# Editing a minibinder against a DUF4143 domain-containing protein

The target, a DUF4143 domain-containing protein from Hyphomicrobiales (possibly one domain of it): MSPEDLVRFFHQRRFPLTDEKYLQTRIEEVFTAEGIAFEREVRLSSKDIIDFIVDGDIGIEVKIKGGKRNIYDQVSRYCAHDRIKSVVLLTAVSMGFPPEIDGKSCYVASLGRGWL

The starting 80-residue minibinder: MTLAEFLADPERREELPEFIEELKRENPDIFGKYEEDARLIGIALDPSASDAEVERAVIQLVHYLRVYDPNSPFVRRLLQ

The site on the target has two parts: a helical patch carrying Lys68, Arg69, Tyr72 and Asp73, and a mostly nonpolar loop from Met95 to Ile101. The binder meets both mainly through helix 4. All structures and binding outcomes here are computer predictions, not measurements. Each round edits the best design so far, called the parent sequence.

## Helix 4 across the site

Round 1 changes binder histidine 63 to lysine, and the variant is expected to fall far short of the parent sequence in binding. His63 hydrogen-bonds to target Tyr72 and rests against both Tyr72 and Pro98, bridging the two parts of the site. With lysine there is no reliable bound arrangement, perhaps because a flexible, charged chain cannot replace a compact polar ring.

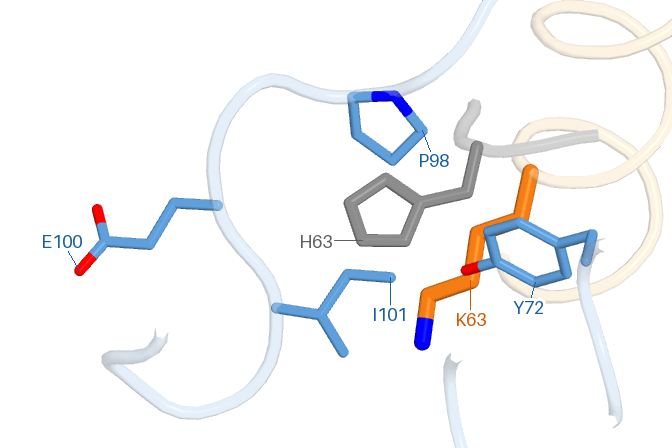
Binder histidine 63 (gray) to lysine (orange), with target Tyr72, Pro98, Glu100 and Ile101 in blue. The close-ups each come from a single predicted structure, whose polar contacts are dashed; some don't hold up in repeat predictions, and the text doesn't count them.

Round 2 changes binder tyrosine 64 to glycine and, in the following loop, proline 70 to alanine. With both in place, predicted binding falls steeply. Tyr64 lies against target Arg69 and Tyr72 and hydrogen-bonds to Asp73, while Pro70 touches target Gly96. The variant cannot be placed with confidence. Glycine removes the ring and may loosen the helix, but either edit could contribute.

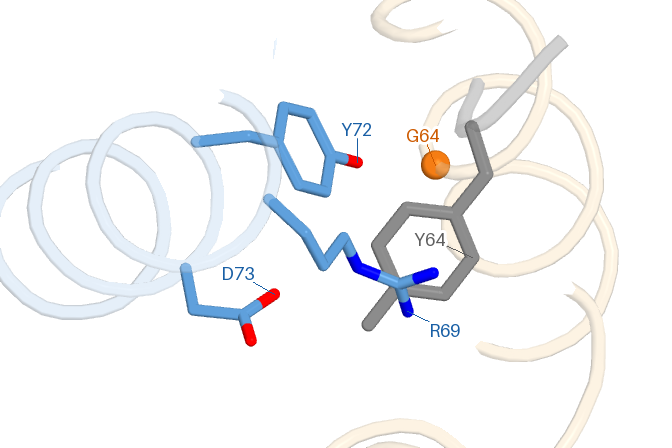
Binder tyrosine 64 to glycine, with target Arg69, Tyr72 and Asp73.

Round 3 takes binder histidine 63 to phenylalanine; modelled affinity is far below that of the parent sequence. No convincing complex forms. Phenylalanine keeps a ring but cannot make histidine's hydrogen bond to target Tyr72. Together with the lysine result, this suggests the position needs both histidine's shape and its polarity.

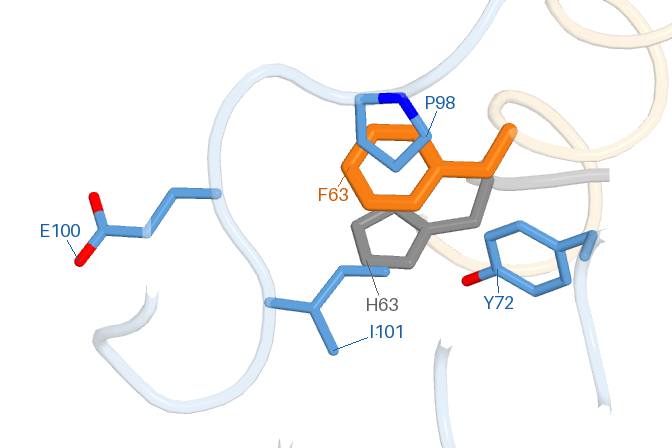
Binder histidine 63 to phenylalanine, near target Tyr72 and Pro98.

Given binder tyrosine 68 to glutamate, the round 4 variant is expected to bind far better than the parent sequence. The tyrosine simply leans on target Lys68, whereas Glu68 makes a backbone hydrogen bond with that lysine and a salt bridge with target Arg69. An acid plausibly suits these two basic neighbours. Elsewhere, binder Val67 gains contact with target Phe97, and binder Arg66 loses target Pro99. The edit is carried forward.

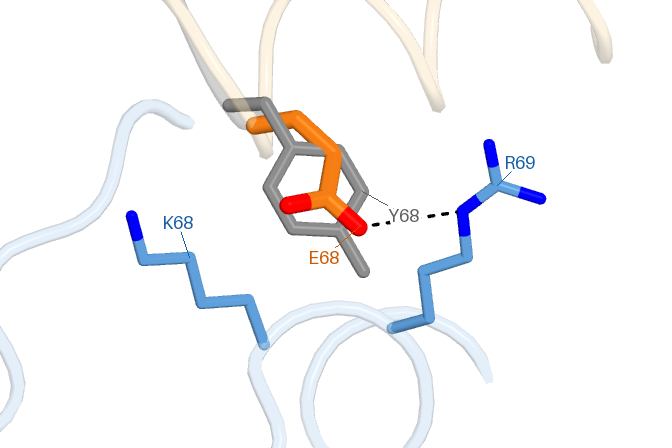
Binder tyrosine 68 to glutamate, with target Lys68 and Arg69.

In round 5, with binder tyrosine 64 changed to phenylalanine, predicted binding drops sharply. The ring still meets target Arg69 and Tyr72, but its hydrogen bond and packing with Asp73 disappear, and binder Val67 loses target Met95. Only a hydroxyl has been removed, so its bond to Asp73 looks important.

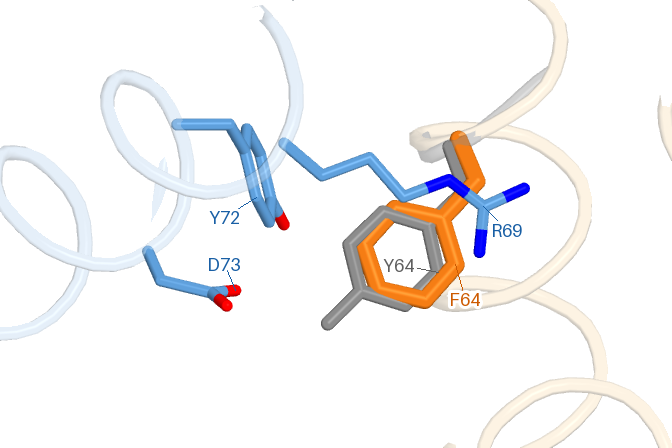
Binder tyrosine 64 to phenylalanine, beside target Arg69, Tyr72 and Asp73.

Round 6 takes binder tyrosine 64 to alanine; computed affinity is greatly decreased. The ring and hydroxyl that engage the target helix are both gone, and the binder finds no dependable placement. Since alanine favors helices, the missing contacts are a likelier cause than a weakened helix.

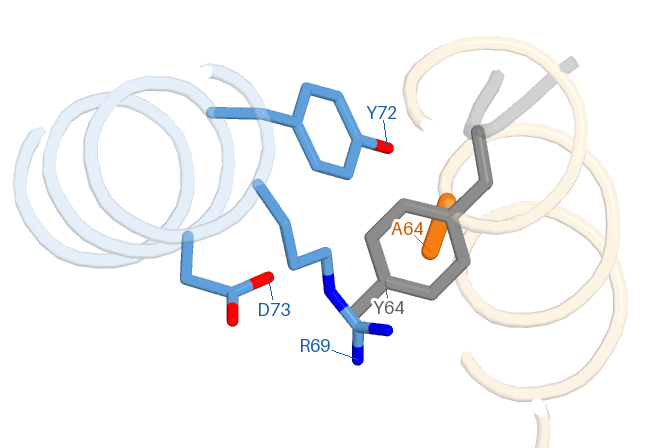
Binder tyrosine 64 to alanine, facing target Arg69, Tyr72 and Asp73.

## The binder's loops and the target helix

Round 7 combines binder phenylalanine 19 to tyrosine with isoleucine 30 to glutamate, and the variant is expected to trail the parent sequence by a wide margin. Phe19, in helix 2, has no lasting target contact, and loop residue Ile30 only grazes target Arg69, yet the variant has no trustworthy binding geometry. These contacts don't explain the loss. Either edit might disturb the binder's own packing.

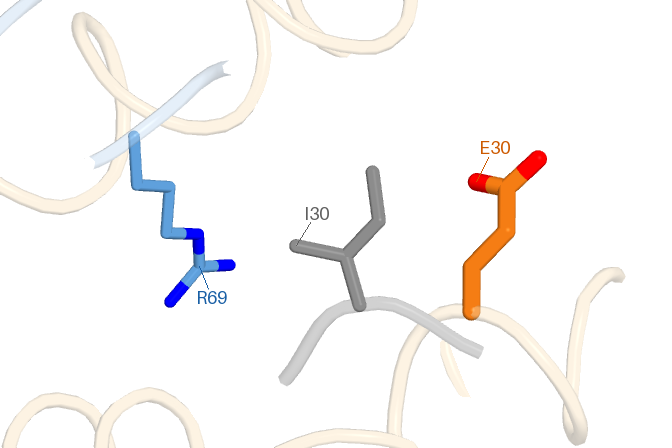
Binder isoleucine 30 to glutamate, with target Arg69.

With binder aspartate 69 changed to glycine in round 8, predicted binding falls. Neither residue touches the target consistently, but the neighbouring binder Pro70 loses contact with target Gly96. Glycine may make this loop too mobile to hold the proline in place.

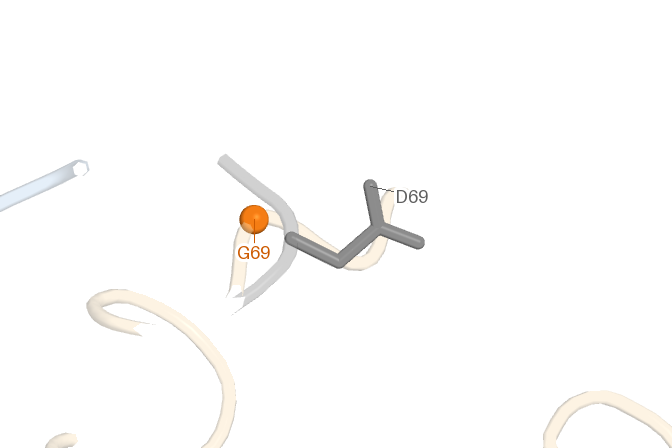
Binder aspartate 69 to glycine, with no target residue near enough to show.

Round 9 pairs binder phenylalanine 31 to leucine with glutamine 60 to lysine; modelled affinity increases over the parent sequence. On helix 4, Lys60 stays against target Tyr72 but trades glutamine's hydrogen bond to it for a salt bridge with target Asp73. In the loop, Leu31 brushes target Arg69, where Phe31 has no steady contact. Binder Ile30 gains a backbone hydrogen bond with Arg69, while binder Glu68 loses its own with target Lys68. The new charge pair is an appealing explanation, but neither edit is tested alone. Both are kept.

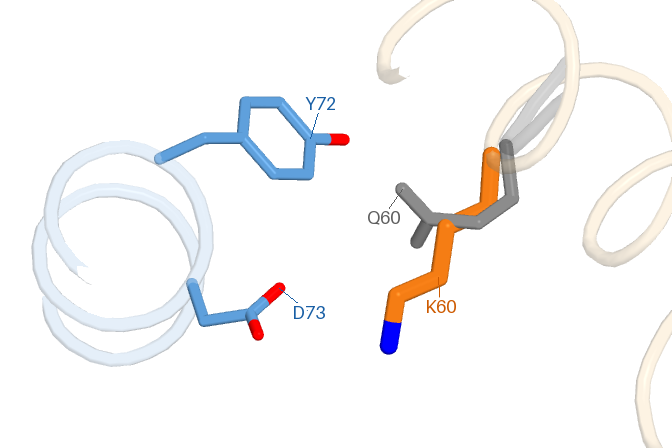
Binder glutamine 60 to lysine, with target Tyr72 and Asp73.

## The C-terminal turns of helix 4

Given binder tyrosine 64 to glutamine, the round 10 variant is expected to bind far more weakly than the parent sequence. Glutamine still touches target Arg69 and Tyr72 but misses Asp73, and the return of binder Glu68's backbone bond to target Lys68 doesn't compensate. Apparently the polar group needs the reach and rigidity of tyrosine's ring.

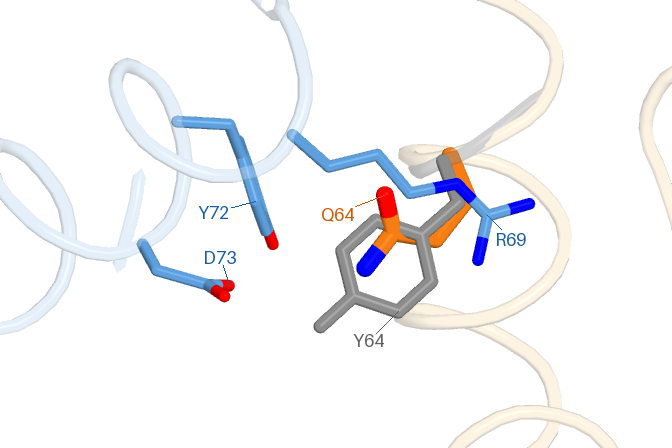
Binder tyrosine 64 to glutamine, with target Arg69, Tyr72 and Asp73.

Round 11 changes binder glutamate 68 to arginine, and predicted binding plunges. The acid that pairs with target Arg69 is gone, and no credible complex emerges. Repulsion from target Lys68 and Arg69 is a likely cause, consistent with glutamate also outperforming neutral tyrosine here.

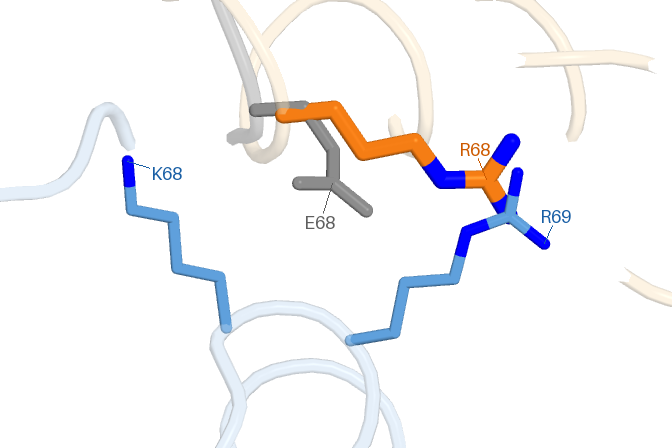
Binder glutamate 68 to arginine, overlaid on the parent's pose, with target Lys68 and Arg69.

Round 12 takes binder valine 67 to tyrosine; computed affinity is far lower than the parent's. Val67 nestles among target Lys68, Tyr72, Met95 and Phe97, and its backbone hydrogen-bonds to the backbone of Gly96. The variant has no well-defined docking position. Tyrosine is probably too large to fit while the two backbones stay together.

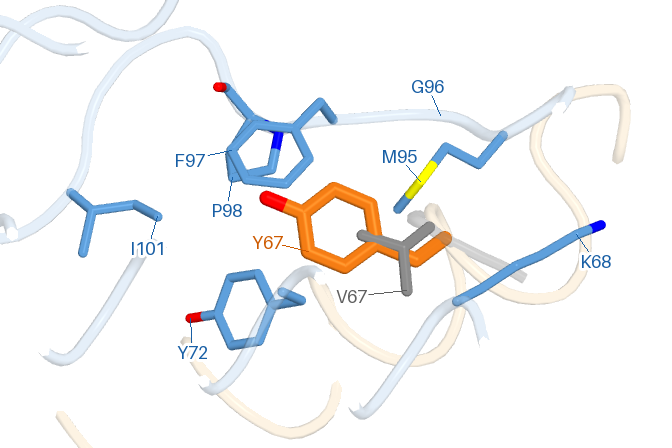
Binder valine 67 to tyrosine, overlaid on the parent's pose, among target Lys68, Tyr72, Met95, Gly96 and Phe97.

## The rim, by target Arg69 and the target loop

Given binder isoleucine 30 to valine in round 13, the variant is expected to roughly equal the parent sequence in binding. The backbone hydrogen bond with target Arg69 survives, and presumably doesn't depend on isoleucine's extra carbon. The parent keeps Ile30.

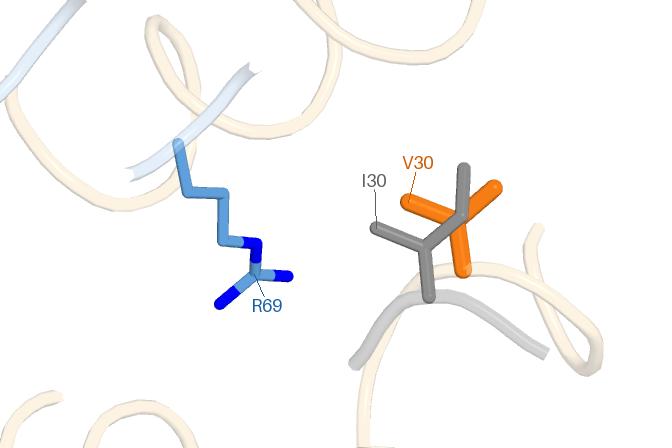
Binder isoleucine 30 to valine, beside target Arg69.

With binder arginine 66 changed to alanine in round 14, predicted binding rises. Arg66, on helix 4, lies against target Phe97 and Pro98 and hydrogen-bonds to the Phe97 backbone, whereas alanine only skims Gly96, Phe97 and Pro98. However, binder Pro70 now reaches target Met95, and binder Leu79, in helix 5, settles on target Pro98 and Pro99. Binder Ile30 loses its bond with target Arg69. A small side chain seems to let the surrounding nonpolar surfaces meet. Ala66 joins the parent sequence.

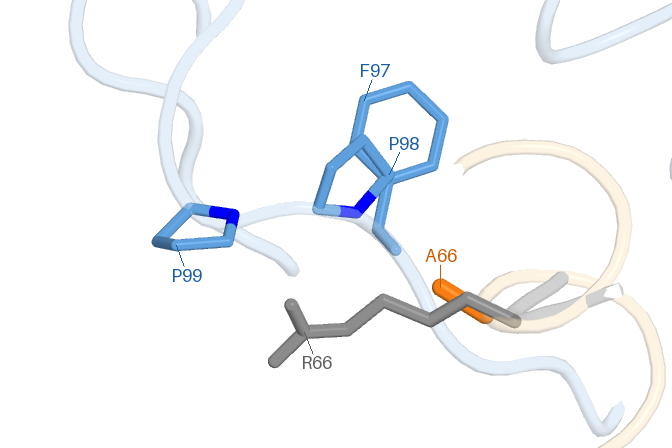
Binder arginine 66 to alanine, with target Phe97, Pro98 and Pro99.

Round 15 takes binder alanine 66 to tyrosine; modelled affinity decreases. The ring makes fuller contact with target Gly96, Phe97 and Pro98, but binder Val67, Pro70 and Leu79 lose their packing against target Gly96, Met95 and Pro98, respectively. As with arginine, bulk here appears to gain local contact at its neighbours' expense.

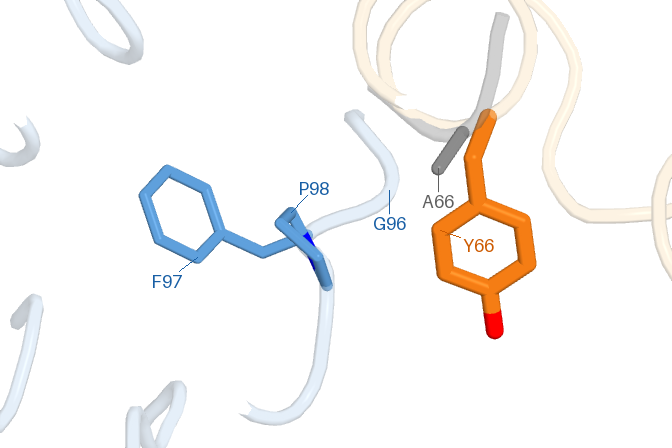
Binder alanine 66 to tyrosine, with target Gly96, Phe97 and Pro98.

Given binder aspartate 37 to glutamate in helix 3, the round 16 variant is expected to fall short of the parent sequence. Both acids form a salt bridge with target Arg69, and binder Glu68 even gains contact with target Lys68. The contacts leave this result unexplained, though a longer side chain may cost more to hold still.

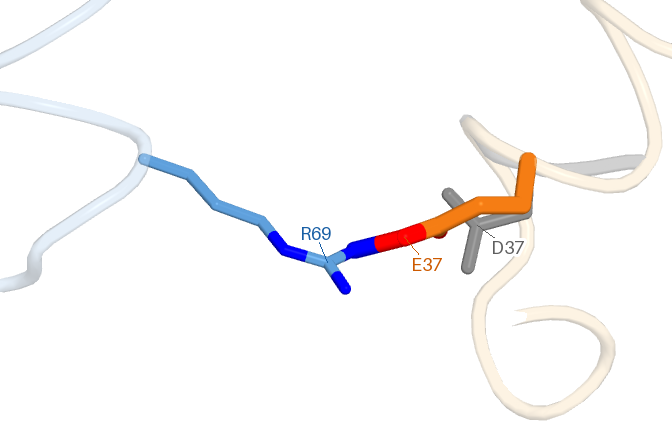
Binder aspartate 37 to glutamate, with target Arg69.

In round 17, with binder tyrosine 34 changed to phenylalanine, predicted binding stays about level. Either ring at this loop position rests against target Arg69, so this hydroxyl seems dispensable, unlike that of binder Tyr64. The parent keeps Tyr34.

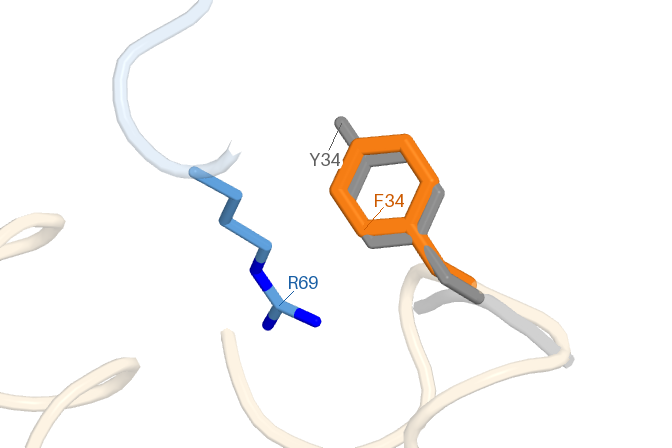
Binder tyrosine 34 to phenylalanine, beside target Arg69.

## The whole interface

The best design comes from round 14 and is predicted to bind far better than the start, with a confidently modelled interface. It carries phenylalanine 31 to leucine, glutamine 60 to lysine, arginine 66 to alanine and tyrosine 68 to glutamate.

Its sequence: MTLAEFLADPERREELPEFIEELKRENPDILGKYEEDARLIGIALDPSASDAEVERAVIKLVHYLAVEDPNSPFVRRLLQ

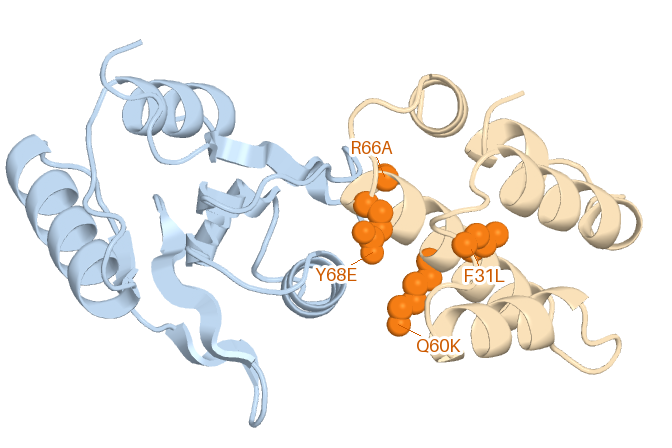
The final complex, with the target pale blue, the binder pale orange and side chains that differ from the start as orange spheres.

At the centre of the interface, the predictions favor binder His63 between target Tyr72 and Pro98, binder Tyr64 with its hydroxyl on target Asp73, and a compact Val67 against the target loop. Around target Arg69 they favor binder acids, Glu68 and Asp37, plus an aromatic ring at position 34. Binder Lys60 opposite target Asp73 is favored too, though tested only alongside Leu31. By the target loop, they prefer a small residue at binder position 66, which seems to leave room for the binder's Pro70 and Leu79 to make contact.

On the binder, the predictions argue against replacing His63 or Tyr64, adding bulk at 66 or 67, putting a positive charge at 68 or glycine at 69, and lengthening the acid at 37.